Our target is bacteriophage lambda head decoration protein D: MGLQPVKTTFSSGVPVWQKVDQTAQGGFVLDTTGLTLGNTIAAGTAIVIDEATRKAKPTTADTDTPAGLLYEDVKIEVGATLDVVIAGTIYARRGPAVSAALKAKMPRITFSNSF

We start from this antibody Fv: VH: EVQLVESGGGLVQPGGSLRLSCAASGFTISDYYMHWVRQAPGKGLEWVAYISTGDDETSYADSVKGRFTISADTSKNTAYLQMNSLRAEDTAVYYCARDGQKADIYAYIIKNWHFEYWGQGTLVTVSS VL: DIQMTQSPSSLSASVGDRVTITCRASQSIKDYLAWYQQKPGKAPKLLIYSADYLQSGVPSRFSGSRSGTDFTLTISSLQPEDFATYYCQQARSFPLTFGQGTKVEIK

This is the structural model for those sequences.
């Protein structure tokens, strides 16, 4: 799966997580390379982390190996920090679409279609 | 360096049509979101429509939906606004604007839309 | 649609004054707000995007801030070239909407 068109959807702050079982230890710093400052990365976005550098960024391809999903919306700015959920249950309809290929790489995350 | 030049405005009767052009220079329009914003005489600003030619993505304000069509010709680096079934309330200066954000195709990005560059505007008058 | 309410509608000020213009959103728009300056007969000019990011080439006397759904444009020391009408614009939800404008006049 390649890049997908972006449709900006403005919603109230409805929680995207049904349950958070585990986050990756410590915080990560957002790698802003290739991202537009001032935009927001939506909660539930699949995230690649680099443990050696403690940097994290959104997946850009189905061939990426995500560590988990973004816990909450993060404004794209230099020095932004983020938390990555590695186990839990997300309300799938409240977050961004995640491909089946990426979902298969995160077996400890349940994508619930329950509201 | 970045320039936007609107043209095609004029006097038209209610029910008539006009096509506005926005000639862009100093950048490639397929790399950006292009907007139309209008301002009635003595009034505030109203967003009209946007296009991303890379995605064939468009959106319209409710006040113009079904009557106006935004389009682009990347070979001419020009955006267009086809205005049909014109009404008196469509009388305004129409500005072409470039979004400050490059068009990207990541579904997880919530964009912060803003109008970085504006043309000089072209006046459309709809009057009997 | 998200309604943006600006205040005041107009103000008179002297060169050197600190000027504050506010904009309130009808619902949360997070930081998705831009400020524009427009002089008579001219197109608007972007001042601030993302609530507090100053556009390149805009003087540092301009600043933006947010408290919840309230947004503020501040001119720390008003200059002769700052007499204009100012608009906020929410970027959270389509249709994109503007405040009604604030006219800043010389006293």
């Amino acid at each position: 799966m390649g890049l997908q068109p972006v449709k900006t959807t403005f919603s109230s702050g409805v929680p995207v997580w049904q349950k958070v079982d585990q986050t990756a230890q410590g915080g990560f710093v957002l790698d802003t390379t290739g991202l537009t400052l001032g935009n927001t990365i939506a909660a539930g976005t699949a995230i690649v982390i680099d443990e050696a550098t403690r940097k994290a960024k959104p997946t850009t391809a189905d061939t990426d190996t995500p560590a988990g999903l973004l816990y909450e919306d993060v404004k794209i700015e230099v020095g932004a920090t983020l938390d990555v959920v590695i186990a839990g249950t997300i309300y799938a309809r409240r977050g961004p679409a995640v491909s089946a290929a990426l979902k298969a790489k995160m077996p400890r995350i349940t994508f619930s279609n329950s509201f | 360096e970045v320039q936007l030049v609107e043209s095609g405005g004029g006097l038209v009767q209610p029910g008539g049509s006009l096509r506005l052009s926005c000639a862009a220079s100093g950048f490639t329009i397929s790399d950006y979101y292009m907007h139309w914003v209008r301002q009635a005489p003595g009034k505030g600003l109203e967003w009209v429509a946007y296009i991303s030619t890379g995605d064939d993505e468009t959106s319209y304000a409710d006040s113009v939906k079904g009557r106006f069509t935004i389009s682009a010709d990347t070979s001419k680096n020009t955006a267009y606004l086809q205005m049909n079934s014109l009404r008196a309330e469509d009388t305004a200066v129409y500005y072409c604007a470039r979004d400050g954000q490059k068009a990207d195709i990541y579904a997880y990005i919530i964009k912060n839309w803003h109008f970085e560059y504006w043309g000089q505007g072209t006046l459309v008058t709809v009057s009997s | 649609d998200i309604q943006m309410t600006q205040s005041p509608s107009s103000l008179s000020a002297s060169v050197g004054d600190r000027v504050t213009i506010t904009c309130r959103a009808s619902q949360s728009i997070k930081d998705y707000l831009a400020w524009y300056q427009q002089k008579p007969g001219k197109a608007p000019k972007l001042l601030i995007y993302s609530a507090d990011y100053l556009q390149s080439g805009v003087p540092s006397r301009f600043s933006g801030s947010r408290s919840g759904t309230d947004f503020t444009l501040t001119i720390s020391s008003l200059q002769p070239e700052d007499f204009a009408t100012y608009y906020c614009q929410q970027a959270r939800s389509f249709p994109l909407t503007f405040g009604q404008g604030t006219k800043v006049e010389i006293k």

Antibody residues carry H: or L: for the heavy or light chain, target residues have no prefix, and numbering runs sequentially along each chain. Every structure and every effect on binding here comes from computation, not measurement.

Let's begin with the site. CDR-H3 pairs with the target backbone to backbone, H:Tyr108 with Ala42 and H:Ile110 with Thr40, while H:Ile109 rests against Asn39. The light chain supplies charge: L:Lys30 forms a salt bridge with Asp73, and L:Asp31 and L:Asp52 do the same with Lys75.

## Variant 1: H:Y106L

We first put leucine in place of H:Tyr106, a CDR-H3 residue lying against Thr60. Predicted affinity comes out about level, so the starting design remains the current lead.

The pose shifts, and the leucine finds no lasting contact. The ring's contact with Thr60 is apparently worth little.

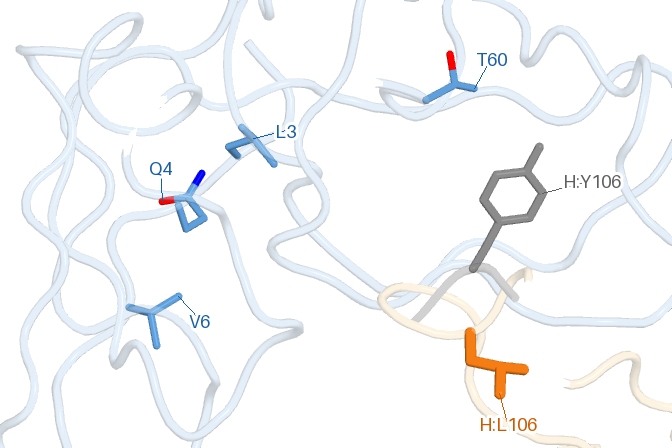
H:Y106L, with the old side chain in gray, the new one in orange, and target residues Leu3, Gln4, Val6 and Thr60 in blue. The close-ups each come from a single predicted structure, whose polar contacts are dashed; the discussion ignores those that don't recur across predictions.

## Variant 2: H:I105E

Next door, H:Ile105, which has no consistent target partner, becomes glutamate. In summary, this is a predicted improvement, and H:I105E joins the current lead.

The binder moves, but the glutamate has no consistent partner either, so contacts don't explain the gain. Perhaps a charged side chain suits this loop position better than a greasy one.

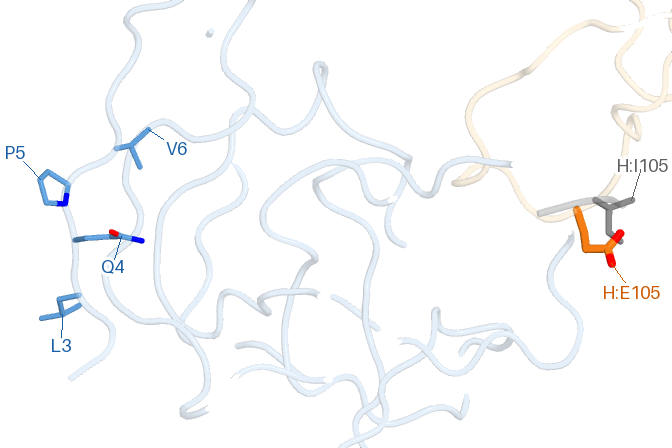
H:I105E, shown with Leu3, Gln4, Pro5 and Val6.

## Variant 3: L:S50P and L:Y53N

Now to CDR-L2. L:Ser50 hydrogen-bonds with Gly38 and Lys75, while L:Tyr53 lies against Leu37, Gly38 and Lys75 and bonds to Glu77. Together, these edits are expected to weaken binding, and we drop them.

Neither new residue holds the target. In the altered pose, CDR-H3 picks up contacts with Thr36, Asn39 and Ile41, but the Lys75 salt bridges break. Proline, lacking serine's hydroxyl and backbone NH, is a plausible cause, though we can't separate the edits.

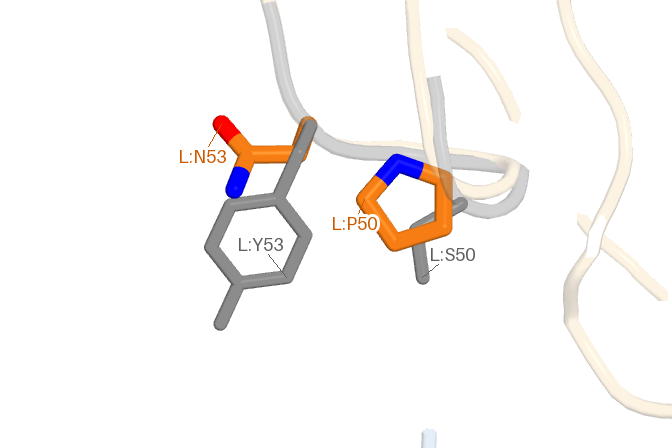
L:S50P and L:Y53N, with the old binder superimposed on the new pose.

## Variant 4: H:N112R

In the current lead, H:Asn112 of CDR-H3 only grazes Gly38 and Asn39. We look at arginine here, and the predicted call is reduced binding, so asparagine stays.

Arginine hydrogen-bonds to Thr40 and the Gly38 backbone and leans on Asn39. But the pose changes, H:Tyr106 leaves Thr60, and L:Ser50 loses its Gly38 packing and a bond to Lys75. Making room for the long side chain probably costs more than it earns.

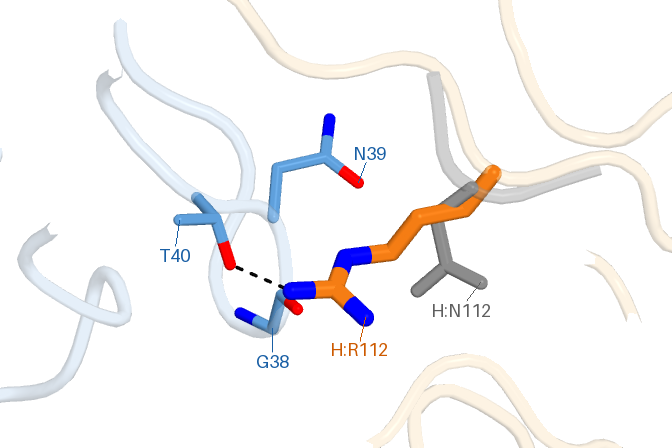
H:N112R beside Gly38, Asn39 and Thr40.

## Variant 5: H:I110T and H:N112H

H:Ile110, which covers Thr40 and Ala42, becomes threonine, and the lightly engaged H:Asn112 becomes histidine. With these edits, predicted binding weakens sharply, and we keep neither.

Threonine retains the backbone bond and the Ala42 contact but stops packing against Thr40. Histidine meets Asn39 and bonds to Thr40, and the binder shifts. Lost hydrophobic cover, added bulk at H:112, or both could be responsible.

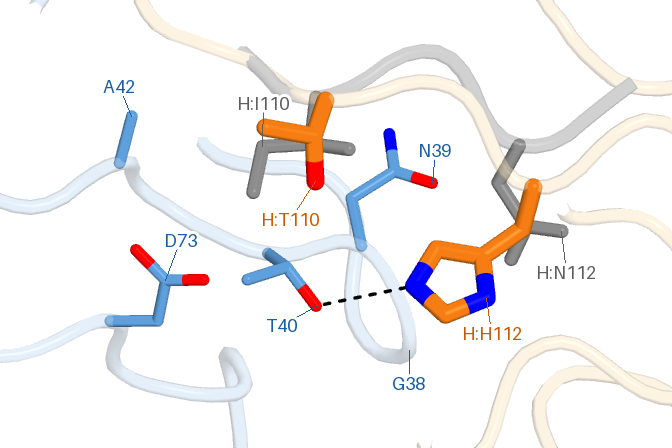
H:I110T and H:N112H with Gly38, Asn39, Thr40, Ala42 and Asp73.

## Variant 6: H:G54Y and H:D104N

Neither H:Gly54 in CDR-H2 nor H:Asp104 in CDR-H3 keeps contact with the target. This variant gives a gain in predicted affinity, and both edits go forward.

The pose adjusts, yet neither new residue settles onto the target. The contacts tell us neither why this helps nor which edit matters.

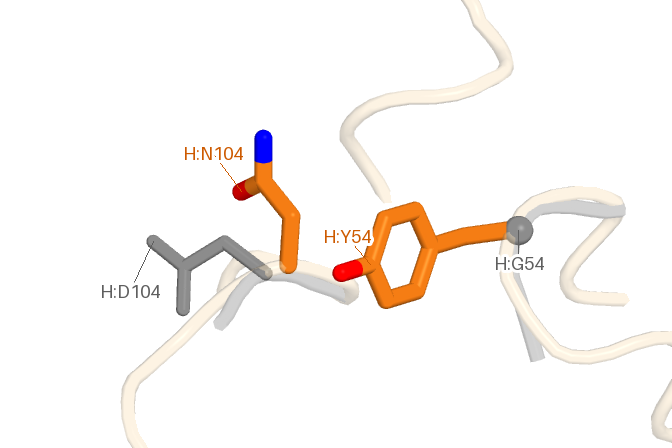
H:G54Y and H:D104N, with the previous binder overlaid on the new pose.

## Variant 7: H:W113Y, L:Y53V and L:R92K

H:Trp113 has no regular partner, L:Tyr53 still touches Leu37, Gly38, Lys75 and Glu77, and L:Arg92 in CDR-L3 meets Phe10 and bonds to the Ser11 backbone. The prediction sums up as a neutral change, so the current lead stands.

In a shifted pose, H:Tyr113 stays unengaged, valine just brushes Gly38 and Lys75, and lysine keeps only Phe10. The hydrogen bonds to Glu77 and Ser11 look dispensable, unless the edits offset one another.

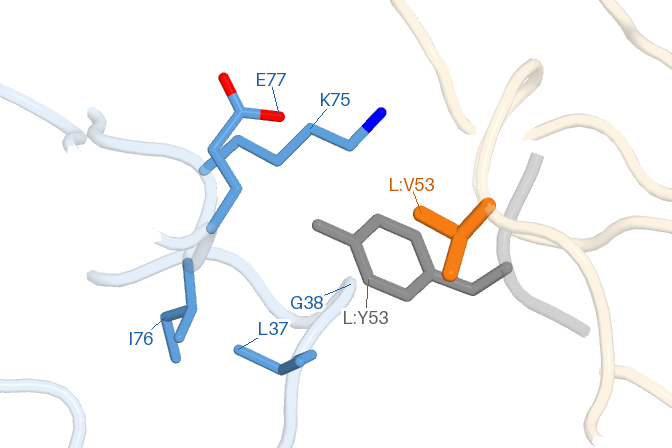
L:Y53V with Leu37, Gly38, Lys75, Ile76 and Glu77.

## Variant 8: H:S52F

H:Ser52, a small CDR-H2 residue without a stable target contact, becomes phenylalanine. This edit is expected to weaken binding, and we leave it behind.

The ring finds no partner, while the binder moves and H:Glu105 gains a hydrogen bond to Thr36. That doesn't explain the loss; possibly the ring crowds the antibody's own loops.

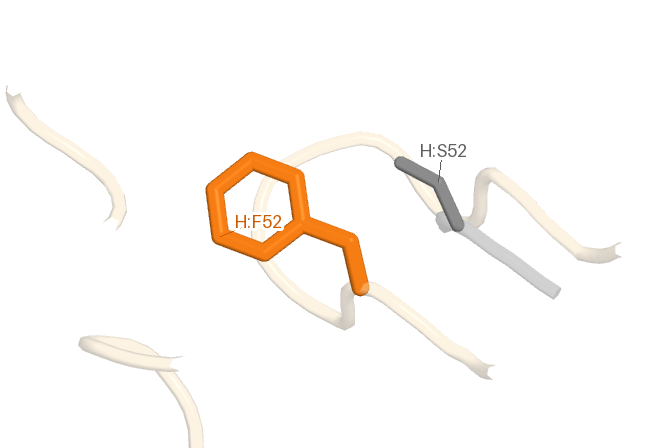
H:S52F, with no target residue near enough to draw.

## Variant 9: H:D55E, L:Y32F and L:Y53V

H:Asp55 in CDR-H2 has no lasting contact, and L:Tyr32 in CDR-L1 now only skims Thr40. L:Tyr53 has its Glu77 bond and its packing around Gly38. Looking at all three edits, the predicted call is enhanced binding, and this becomes the current lead.

Phenylalanine settles against Thr40, and H:Ile110 gains contact with Asp73. The glutamate just reaches Lys7, and valine lightly touches Gly38 and Lys75. A less polar ring may fit better against threonine's methyl group, but no edit is tested alone, and L:Y53V also appeared in a neutral variant.

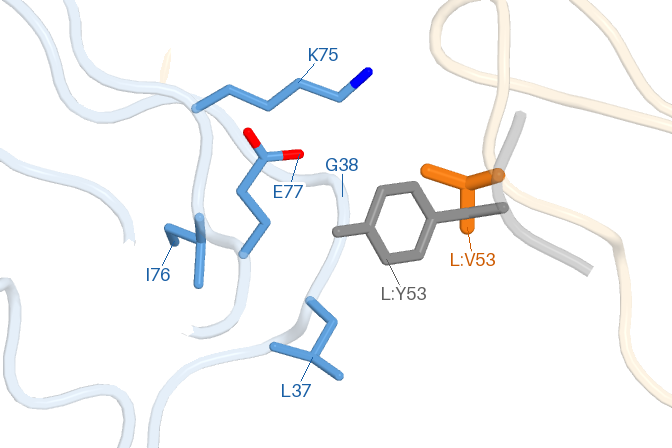
L:Y53V alongside Leu37, Gly38, Lys75, Ile76 and Glu77.

## Variant 10: H:I109Q and L:S50D

H:Ile109 rests on Asn39, while L:Ser50 hydrogen-bonds with Gly38 and Lys75. With these edits, predicted binding falls steeply, and both are discarded.

The modelled pose is too uncertain for us to read new contacts. Glutamine may give up useful nonpolar packing, and aspartate adds charge near the acidic L:Asp31 and L:Asp52, but both explanations are conjecture.

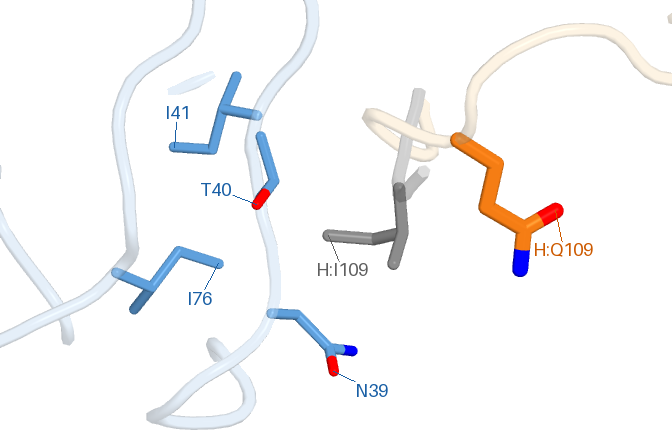
H:I109Q with Asn39, Thr40, Ile41 and Ile76.

## Variant 11: H:Y106P, H:K111Q and H:N112R

Back in CDR-H3, H:Tyr106 now grazes Thr60, H:Asn112 grazes Gly38, and H:Lys111 has no regular partner. The variant shows a loss in predicted affinity, so we set it aside.

Glutamine lies against Lys7, proline brushes it, and arginine holds nothing. The new pose adds contacts with Thr36 and Ile41 but breaks the L:Asp31 salt bridge and the L:Ser50 hydrogen bonds. As with H:N112R alone, a loosened light chain may be the cost, though the other edits could contribute.

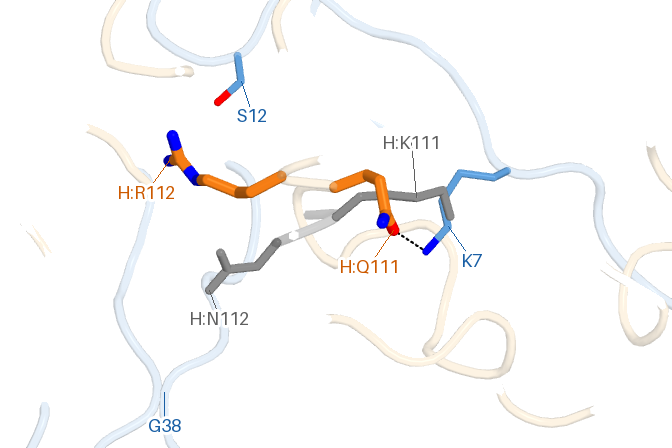
H:K111Q and H:N112R with Lys7, Ser12 and Gly38.

## Variant 12: H:S52F

H:Ser52 still lacks a stable contact in the updated current lead, and again becomes phenylalanine. In short, it is a predicted setback, and serine stays.

This time the pose holds, and the ring still finds no partner. Contacts offer no explanation, which suggests a problem within the antibody itself.

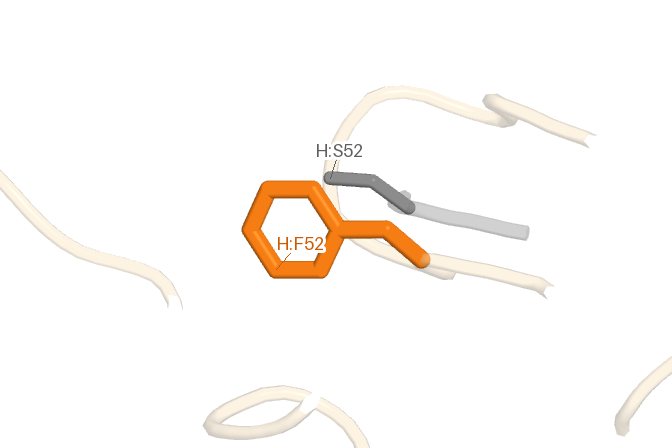
H:S52F, with no target residue within drawing range.

## Variant 13: H:S52F, H:Y106P and H:H114D

Of these three residues, only H:Tyr106 keeps even a faint contact, with Thr60. The combination is expected to weaken binding, and the current lead is unchanged.

As the binder shifts, phenylalanine reaches Pro5 and H:Glu105 bonds to Asn39, while the new proline and aspartate stay unengaged. H:S52F is unfavorable alone and might suffice to explain this, but we can't clear the other edits.

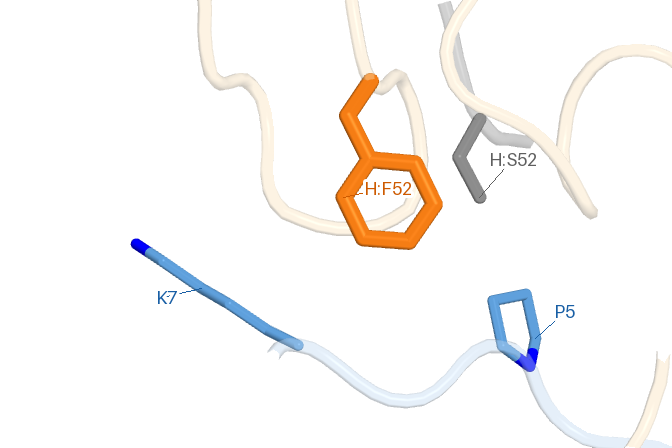
H:S52F with Pro5 and Lys7.

## Variant 14: H:E105P and H:Y108F

H:Glu105 just touches Asn39, while H:Tyr108 nestles among Thr45, Pro58 and Pro96. When we look at this pair, the predicted call is greatly reduced binding, and neither edit is kept.

Phenylalanine preserves that packing and the Ala42 backbone bond, and adds Leu35. The pose moves, H:Gln101 bonds to Asn39, and L:Asp31 loses its salt bridge to Lys75. Proline may distort the loop, or the tyrosine hydroxyl may matter; this variant can't tell us which.

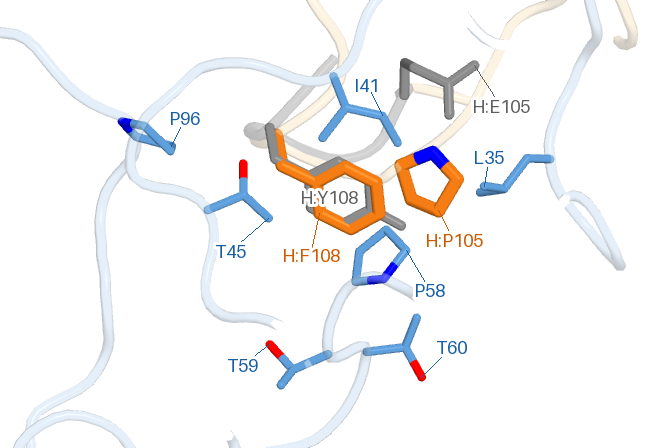
H:E105P and H:Y108F with target residues including Leu35, Thr45, Pro58 and Pro96.

## What this target wants

The best design is variant 9, carrying H:G54Y, H:D55E, H:D104N, H:I105E, L:Y32F and L:Y53V. Its interface is confidently modelled, and it is predicted to bind far better than the start.

Here is its sequence: VH: EVQLVESGGGLVQPGGSLRLSCAASGFTISDYYMHWVRQAPGKGLEWVAYISTYEDETSYADSVKGRFTISADTSKNTAYLQMNSLRAEDTAVYYCARDGQKANEYAYIIKNWHFEYWGQGTLVTVSS VL: DIQMTQSPSSLSASVGDRVTITCRASQSIKDFLAWYQQKPGKAPKLLIYSADVLQSGVPSRFSGSRSGTDFTLTISSLQPEDFATYYCQQARSFPLTFGQGTKVEIK

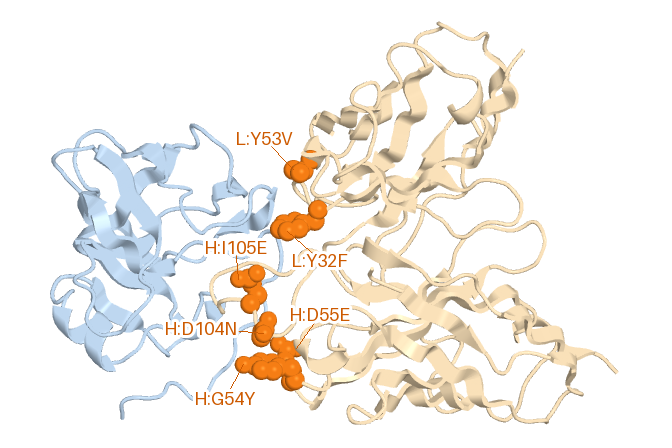
The final complex, with the target in pale blue, the binder in pale orange, and side chains changed from the start as orange spheres.

The predictions favor a CDR-H3 that pairs with the backbone of Thr40 and Ala42 and surrounds those bonds with largely nonpolar packing. That means tyrosine at H:108 against Thr45, Pro58 and Pro96, and isoleucines at H:109 and H:110. On the light chain, they favor phenylalanine at L:32 against Thr40, a small hydrogen-bonding serine at L:50, and complementary charges: L:Lys30 for Asp73, and L:Asp31 and L:Asp52 for Lys75.

The rings at H:106 and L:53 appear replaceable, and predicted gains can come from positions with little direct contact, such as glutamate at H:105. The predictions argue against phenylalanine at H:52 and larger residues at H:112. Less certainly, since those edits came in groups, they disfavor new loop prolines and polar replacements for H:Ile109 and H:Ile110. Above all, they favor keeping the light chain's hold on Gly38 and Lys75 over trading it for new contacts elsewhere.